# Side-chain substitutions in a minibinder against a cupin protein

The target was a cupin type-2 domain-containing protein.

Target sequence: MSQFEKRFVHDEDLTWETVGEGLRRKIMSYDNNVMMVKVAFEKGAIGSLHSHYHTQISYVESGAFEITIEGKTEVLKQGDTYYIPPHIVHGAVALEAGVLVDVFAPFREDFV

Starting binder sequence: SFAEEVREEVKRMSPDELADRLIEAQERAVREGDTEVQRFFLIAAREAQKASESALKFFEAVARGDKEAARKYLREFMKEEGGLERLLELVR

Modelled complex:
């Protein structure tokens, strides 16, 4: 069943995919215009510095993260968000085990 | 450690050689999940932001894999007063 056709997505029906050391990803929903994923971090796990043309808004579902954007670093906790314009270099370090909800526009074609 | 390796390479490589070397290391660390090297680049960018616009732009170009920009910004940073010594501080 294609995720393009689903309107209701139940978290327990989806499985985590390991995508790096201490990093797992779960694609929640997407179409050509937008994608939502969850990324689970073990304590100390790193989302390395990188950039992409996709606009990104991220929400801290749980845990605490040191987020670096354009070299500036802030600690964000549950309920906080951050914004990544196209091509802006960013990265993350999990200060405790946690989950980021990442929304991309357009979708990350490289994830599927 | 990777930081120790880079500090030795700073002393013997040209800016262009070092820029190319660090792009390769960053790309490999992402591909292989090497957290020591990934953390090095996060810390370096944070310290570079405090030190110099050219240094920050260098580490951002490395993160993008942009060879021409990385070489340009490293050459610019190395021309700043105390550039070599400051680079060694950024990568300790």
């Amino acid at each position: 069943m294609s995720q393009f056709e689903k309107r209701f997505v139940h978290d327990e029906d989806l499985t985590w995919e390991t995508v790096g050391e201490g990093l797992r990803r779960k694609i929640m929903s997407y179409d050509n215009n937008v994608m939502m994923v969850k990324v689970a971090f073990e304590k100390g796990a790193i989302g390395s510095l990188h950039s992409h043309y996709h606009t990104q808004i991220s929400y801290v579902e749980s845990g605490a993260f040191e987020i670096t954007i354009e070299g500036k670093t802030e600690v964000l906790k549950q309920g906080d968000t951050y914004y990544i314009p196209p091509h802006i270099v960013h990265g993350a370090v999990a200060l405790e085990a946690g989950v980021l909800v990442d929304v991309f526009a357009p979708f990350r074609e490289d994830f599927v | 450690s990777f930081a120790e390796e880079v500090r030795e390479e700073v002393k013997r490589m040209s800016p262009d050689e070092l820029a190319d070397r660090l792009i390769e290391a960053q790309e490999r660390a992402v591909r292989e999940g090497d957290t020591e090297v990934q953390r090095f680049f996060l810390i370096a960018a944070r310290e570079a932001q405090k030190a110099s616009e050219s240094a920050l732009k260098f580490f951002e170009a490395v993160a993008r894999g942009d060879k021409e920009a990385a070489r340009k910004y490293l050459r610019e940073f190395m021309k700043e007063e105390g550039g070599l010594e400051r680079l060694l501080e950024l990568v300790r």

Nothing here was measured: the structures and all effects on binding were computed predictions, best read as plausible guesses.

## Polar contacts on helices 2, 3 and 4

The first step, Q26->R/R46->Q in the binder, was expected to reduce affinity. In the starting design, Q26 on helix 2 hydrogen-bonded to the backbone of target L49, and R46 on helix 3 formed a salt bridge with target E66. The variant could not be placed reliably on the target, and disturbing either interaction might have been responsible. The starting design remained the parent, the design on which the next substitution was made.

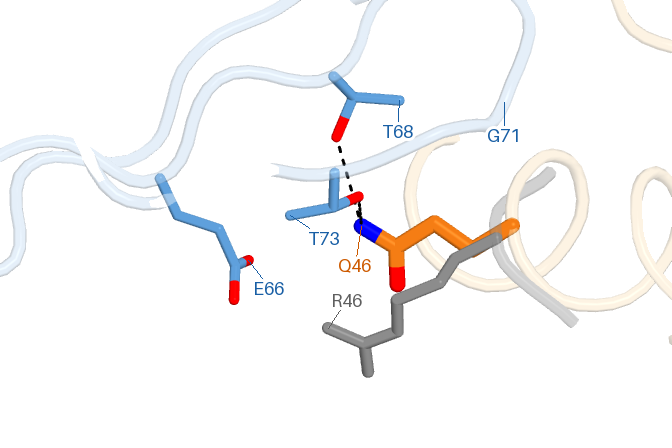
Binder R46->Q is shown near target E66, T68 and T73, with the old side chain in gray, the new one in orange and target residues in blue. In every panel, a dashed line is a polar contact in that particular model; the text follows the consensus of the predictions, so the two can differ.

R64->Q was expected to enhance affinity, and this variant became the parent. On helix 4, the arginine had only grazed target S51, H87 and V89. The glutamine hydrogen-bonded to S51 and rested against V89, although binder A63 lost its own contact with V89. A shorter, neutral side chain apparently suited this patch, where a hydroxyl lay near a hydrophobic surface.

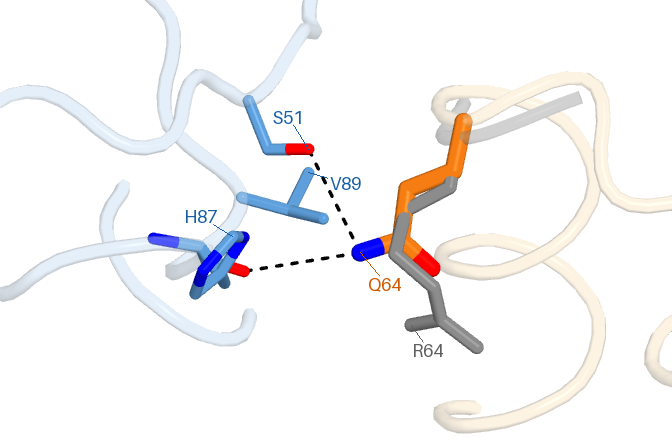
Binder R64->Q is shown with target S51, H87 and V89.

With R46->N, a large reduction in affinity was expected, so the parent was kept. The arginine had paired with target E66, whereas the asparagine variant had no dependable bound arrangement. Asparagine is uncharged and much shorter, so it probably could neither reach the carboxylate nor complement its charge.

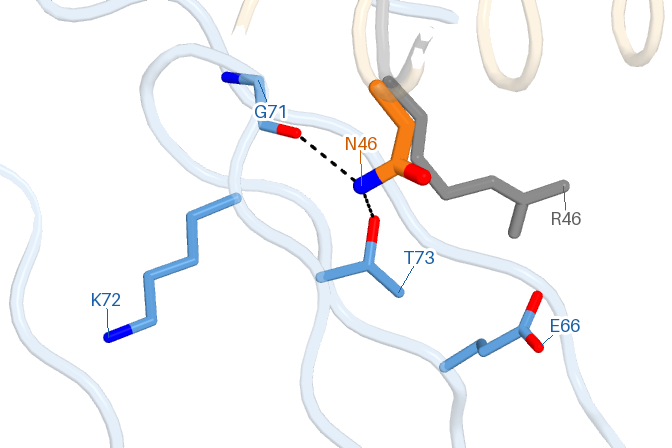
Binder R46->N appears beside target E66, G71, K72 and T73.

The step R46->Q/Q49->K was expected to reduce affinity and was set aside. Binder Q46 exchanged the salt bridge to target E66 for hydrogen bonds to target T68 and T73. Binder Q49 had lain against target G71 and K72, but the lysine kept only G71. The neutral hydrogen bonds may not have repaid the lost charge pair, and a lysine near target K72 may have been repelled; the two effects could not be separated.

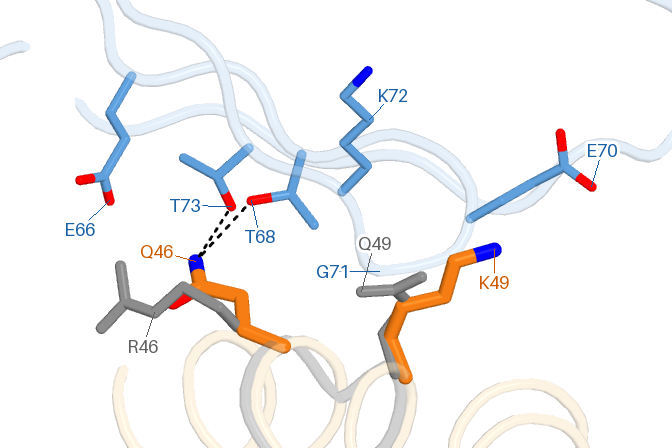
Binder R46->Q/Q49->K is drawn with target E66, T68, G71, K72 and T73.

## Around target I46, L49 and V89

Lower affinity was expected for R39->K/F41->M, both on helix 3, and the pair was not retained. Binder residue 39 leaned on target I46 whether it was arginine or lysine, and binder residue 41 only brushed target L49 in either form. These contacts did not explain the decline.

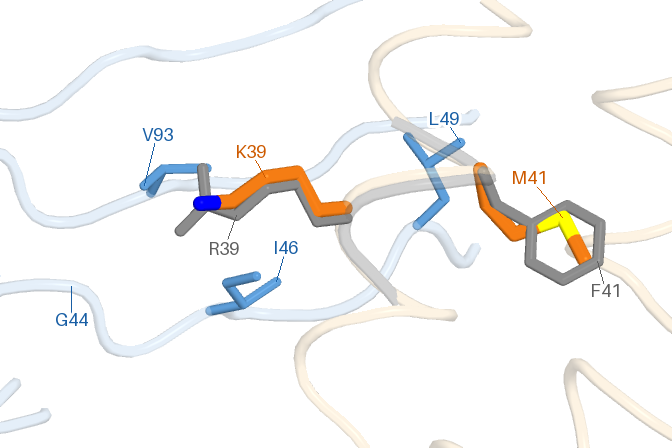
Binder R39->K/F41->M is shown with target G44, I46, L49 and V93.

Q64->N was expected to reduce affinity, leaving glutamine in the parent. The asparagine preserved the hydrogen bond to target S51 but no longer lay against target V89. Because the two amides differ by a single methylene group, the comparison suggested that glutamine's nonpolar contact mattered alongside its hydrogen bond.

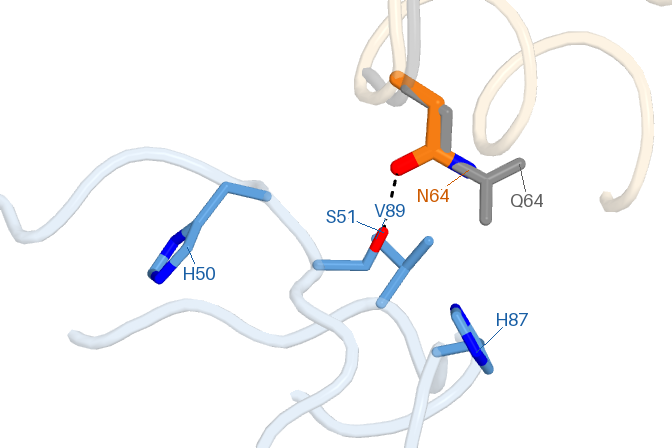
Binder Q64->N appears with target H50, S51, H87 and V89.

For V30->P/A63->H, affinity was expected to fall sharply, and the parent stood. Binder V30 had made marginal contact with target S48, while binder A63 sat against target L49. No trustworthy complex emerged for the variant. Proline, which lacks a backbone amide hydrogen, may have distorted helix 2, or histidine may have been too bulky for the space that alanine occupied.

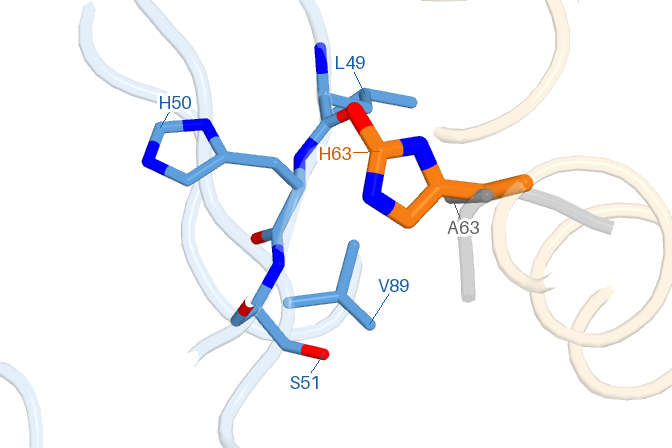
Binder A63->H is drawn beside target L49, H50, S51 and V89.

R39->N was expected to reduce affinity greatly and was discarded. In this parent the arginine rested on target I46, but with asparagine the binder's position became uncertain. A long side chain offers nonpolar surface even when its tip is charged, and a short, polar one probably could not cover the isoleucine in the same way.

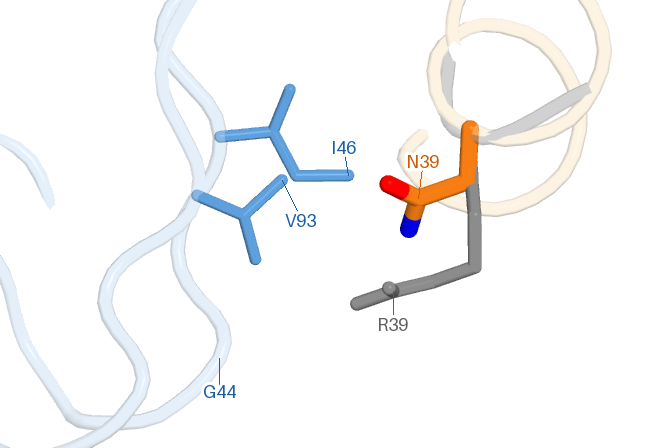
Binder R39->N is shown near target G44, I46 and V93, with the variant superimposed on the parent's pose.

A large loss of affinity was expected from Q38->Y, which was not carried forward. The glutamine on helix 3 had been in contact with target I46, and the tyrosine variant had no well-defined binding mode. One plausible reading was that a rigid aromatic ring crowded a site that accommodated a slimmer, flexible amide.

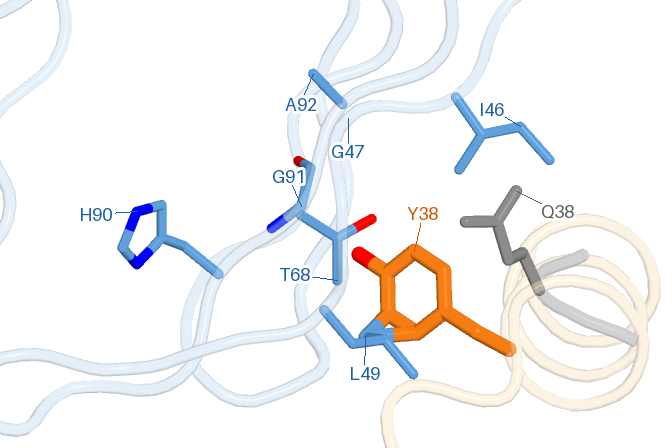
Binder Q38->Y appears among target residues including I46, G47, L49 and G91.

The pair Q49->D/E60->V was expected to reduce affinity severely, so the parent was unchanged. Binder Q49 had lain along target G71 and K72, and binder E60 against target V89; the variant's contacts could not be assigned with confidence. Aspartate shortened the side chain and brought negative charge near target E70, while valine is short, branched and less favorable in a helix. Either substitution could have done the damage.

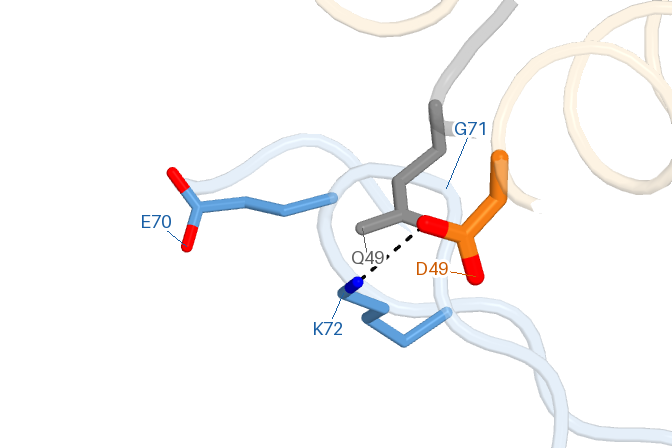
Binder Q49->D is shown with target E70, G71 and K72.

## Helix 3 and its neighboring contacts

T35->R was expected to enhance affinity greatly, and it joined Q64 in the parent. The threonine had scarcely reached target E21 and I46. The arginine formed salt bridges with target E21 and E42, hydrogen-bonded to the backbone of target K43 and G44, and lay along target G44, A45 and I46. Its whole length seemed useful: the guanidinium group could satisfy acidic side chains and backbone carbonyls together, while the stem could cover the adjoining strand.

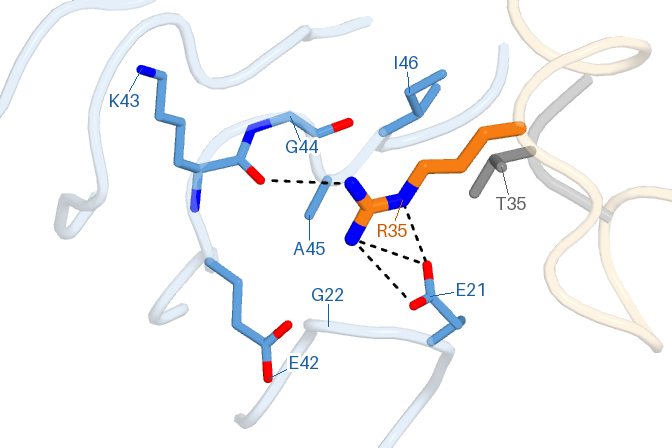
Binder T35->R is drawn with target E21, E42, K43, G44, A45 and I46.

With Q26->E/R35->I, a steep drop in affinity was expected, and neither substitution was kept. The parent had linked Q26 to the backbone of target L49 and R35 to the region around target E21 and E42, but the variant yielded no credible placement. Isoleucine has neither the charge nor the side-chain donors of arginine. Likewise, a charged glutamate cannot donate a hydrogen bond as glutamine can, so both substitutions may have contributed.

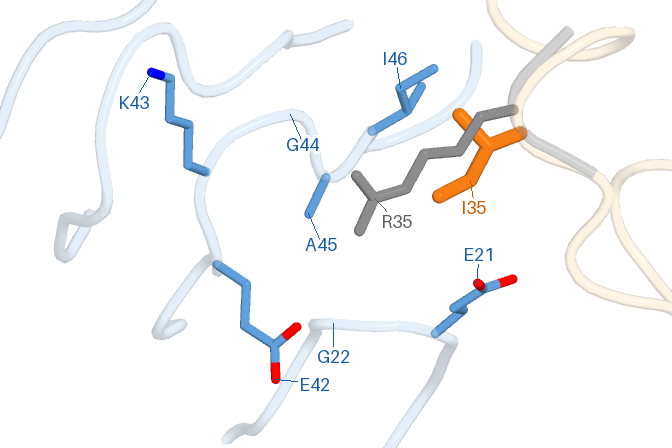
Binder R35->I appears near target E21, E42, G44 and I46.

Q26->H/L42->I was expected to enhance affinity, and both substitutions passed into the parent. The histidine maintained the hydrogen bond to the backbone of target L49. Binder L42 had touched target L49 and G91, whereas the isoleucine touched only L49. With no new partner gained, the contacts did not account for the improvement, and neither substitution could be credited alone.

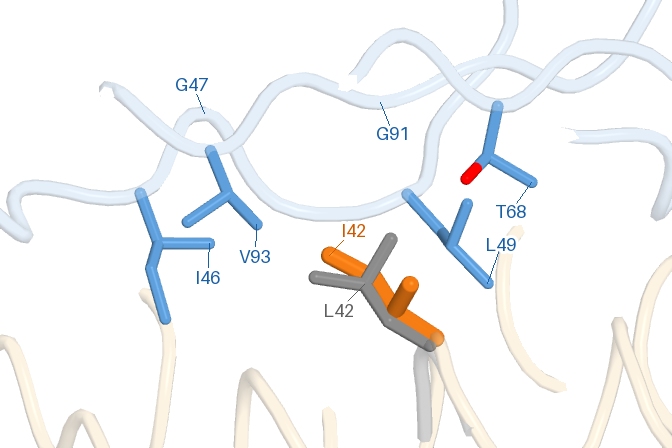
Binder L42->I is shown with target I46, L49, G91 and V93.

Affinity was expected to decrease with R35->Q, so the arginine stayed. The glutamine hydrogen-bonded to the backbone of target E21 and rested against E21 and I46, but it lost the salt bridges and the bonds to the backbone of target K43 and G44. Nearby, binder Q38 went from hydrogen-bonding with target S48 to simply touching it. A neutral amide appeared to be only a partial replacement for arginine at this acidic patch.

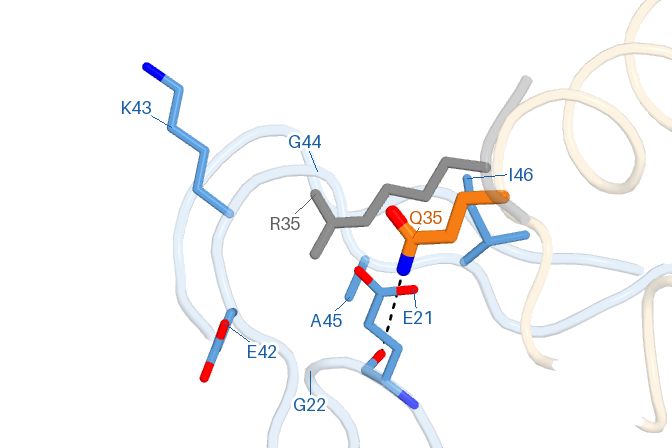
Binder R35->Q is drawn beside target E21, E42, K43, G44 and I46.

The step R35->K/A63->G was expected to reduce affinity substantially and was dropped. Binder R35 had bridged target E21 and E42, and binder A63 had met target L49; how the variant would sit was unresolved. Lysine kept the positive charge but lacked arginine's broad, planar array of donors. Glycine removed the methyl group facing L49 and may have loosened helix 4, so the loss could not be pinned on lysine alone.

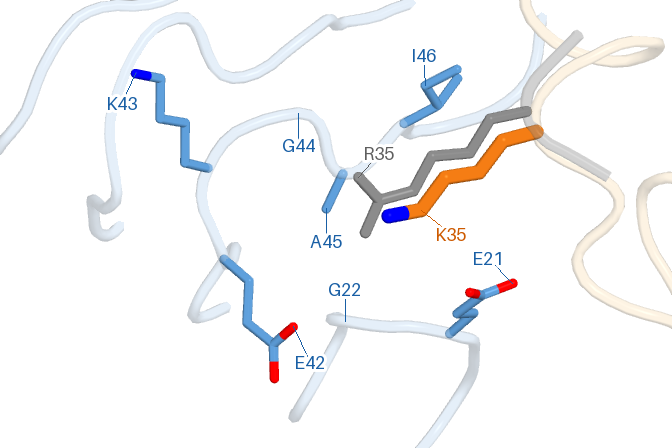
Binder R35->K appears with target E21, E42, K43 and G44.

For I42->D, the expectation was much lower affinity, and isoleucine was retained. It had made a hydrophobic contact with target L49, whereas the aspartate variant could not be positioned convincingly. Both leucine and isoleucine had been accommodated here, which suggested that the site needed a nonpolar side chain and penalized stripping water from a carboxylate.

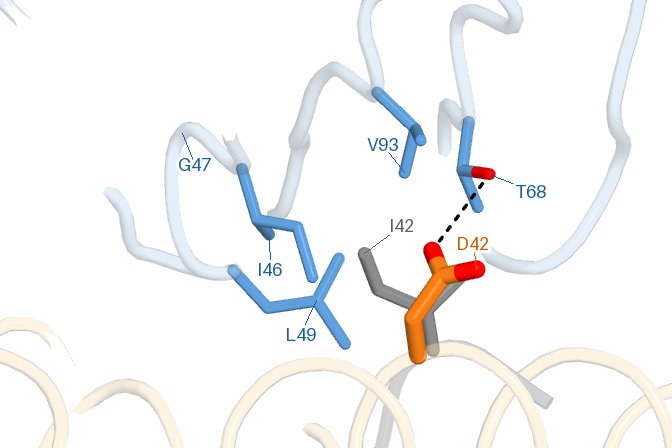
Binder I42->D is shown among target I46, G47, L49, T68 and V93.

R39->F/E60->Q was expected to leave affinity about the same, and the parent was not replaced. Binder R39 by now only skimmed target I46 and V93, and the phenylalanine settled against both. Binder Q60 lay on target V89 as the glutamate had. Neither charge seemed essential in this background, although opposing effects of the two substitutions could have canceled.

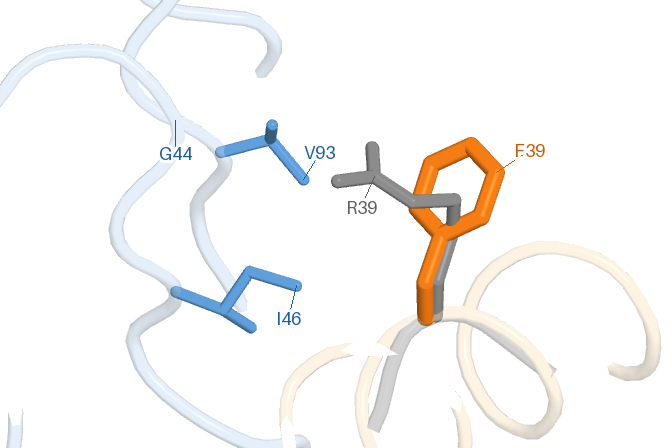
Binder R39->F is drawn with target G44, I46 and V93.

## The interface as a whole

The best design carried Q26->H/T35->R/L42->I/R64->Q. Its interface was predicted with confidence, and its affinity was expected to be much higher than that of the starting design.

Final binder sequence: SFAEEVREEVKRMSPDELADRLIEAHERAVREGDREVQRFFIIAAREAQKASESALKFFEAVAQGDKEAARKYLREFMKEEGGLERLLELVR

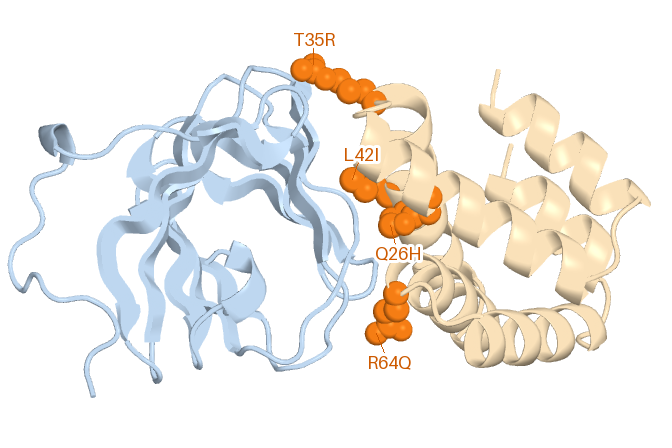
The whole final complex is shown with the target in pale blue, the binder in pale orange and the side chains that differ from the start as orange spheres.

Against this target, the predictions favored long, positively charged side chains facing the acidic sites along helix 3. Binder R35 engaged target E21, E42 and the nearby backbone, while binder R46 engaged target E66 and T73. Around target L49, they favored an aliphatic residue at binder position 42, a small alanine at 63, and a side chain at 26 able to hydrogen-bond to the backbone, with H26 and I42 preferred as a pair.

Glutamine suited the places where polar and nonpolar surfaces met: binder Q38 at target I46 and S48, binder Q64 at target S51 and V89, and binder Q49 along target G71 and K72. Binder L56 and E60 completed the interface against target E70 and V89, respectively, and binder position 39 accepted arginine or, alongside Q60, phenylalanine.

The predictions argued against shorter, neutral replacements for binder R35 and R46, asparagine at binder positions 39 or 64, a bulky ring at 38 and negative charge at 42. Proline at binder position 30, and histidine or glycine at 63, were also disfavored, though these were tested only together with other substitutions.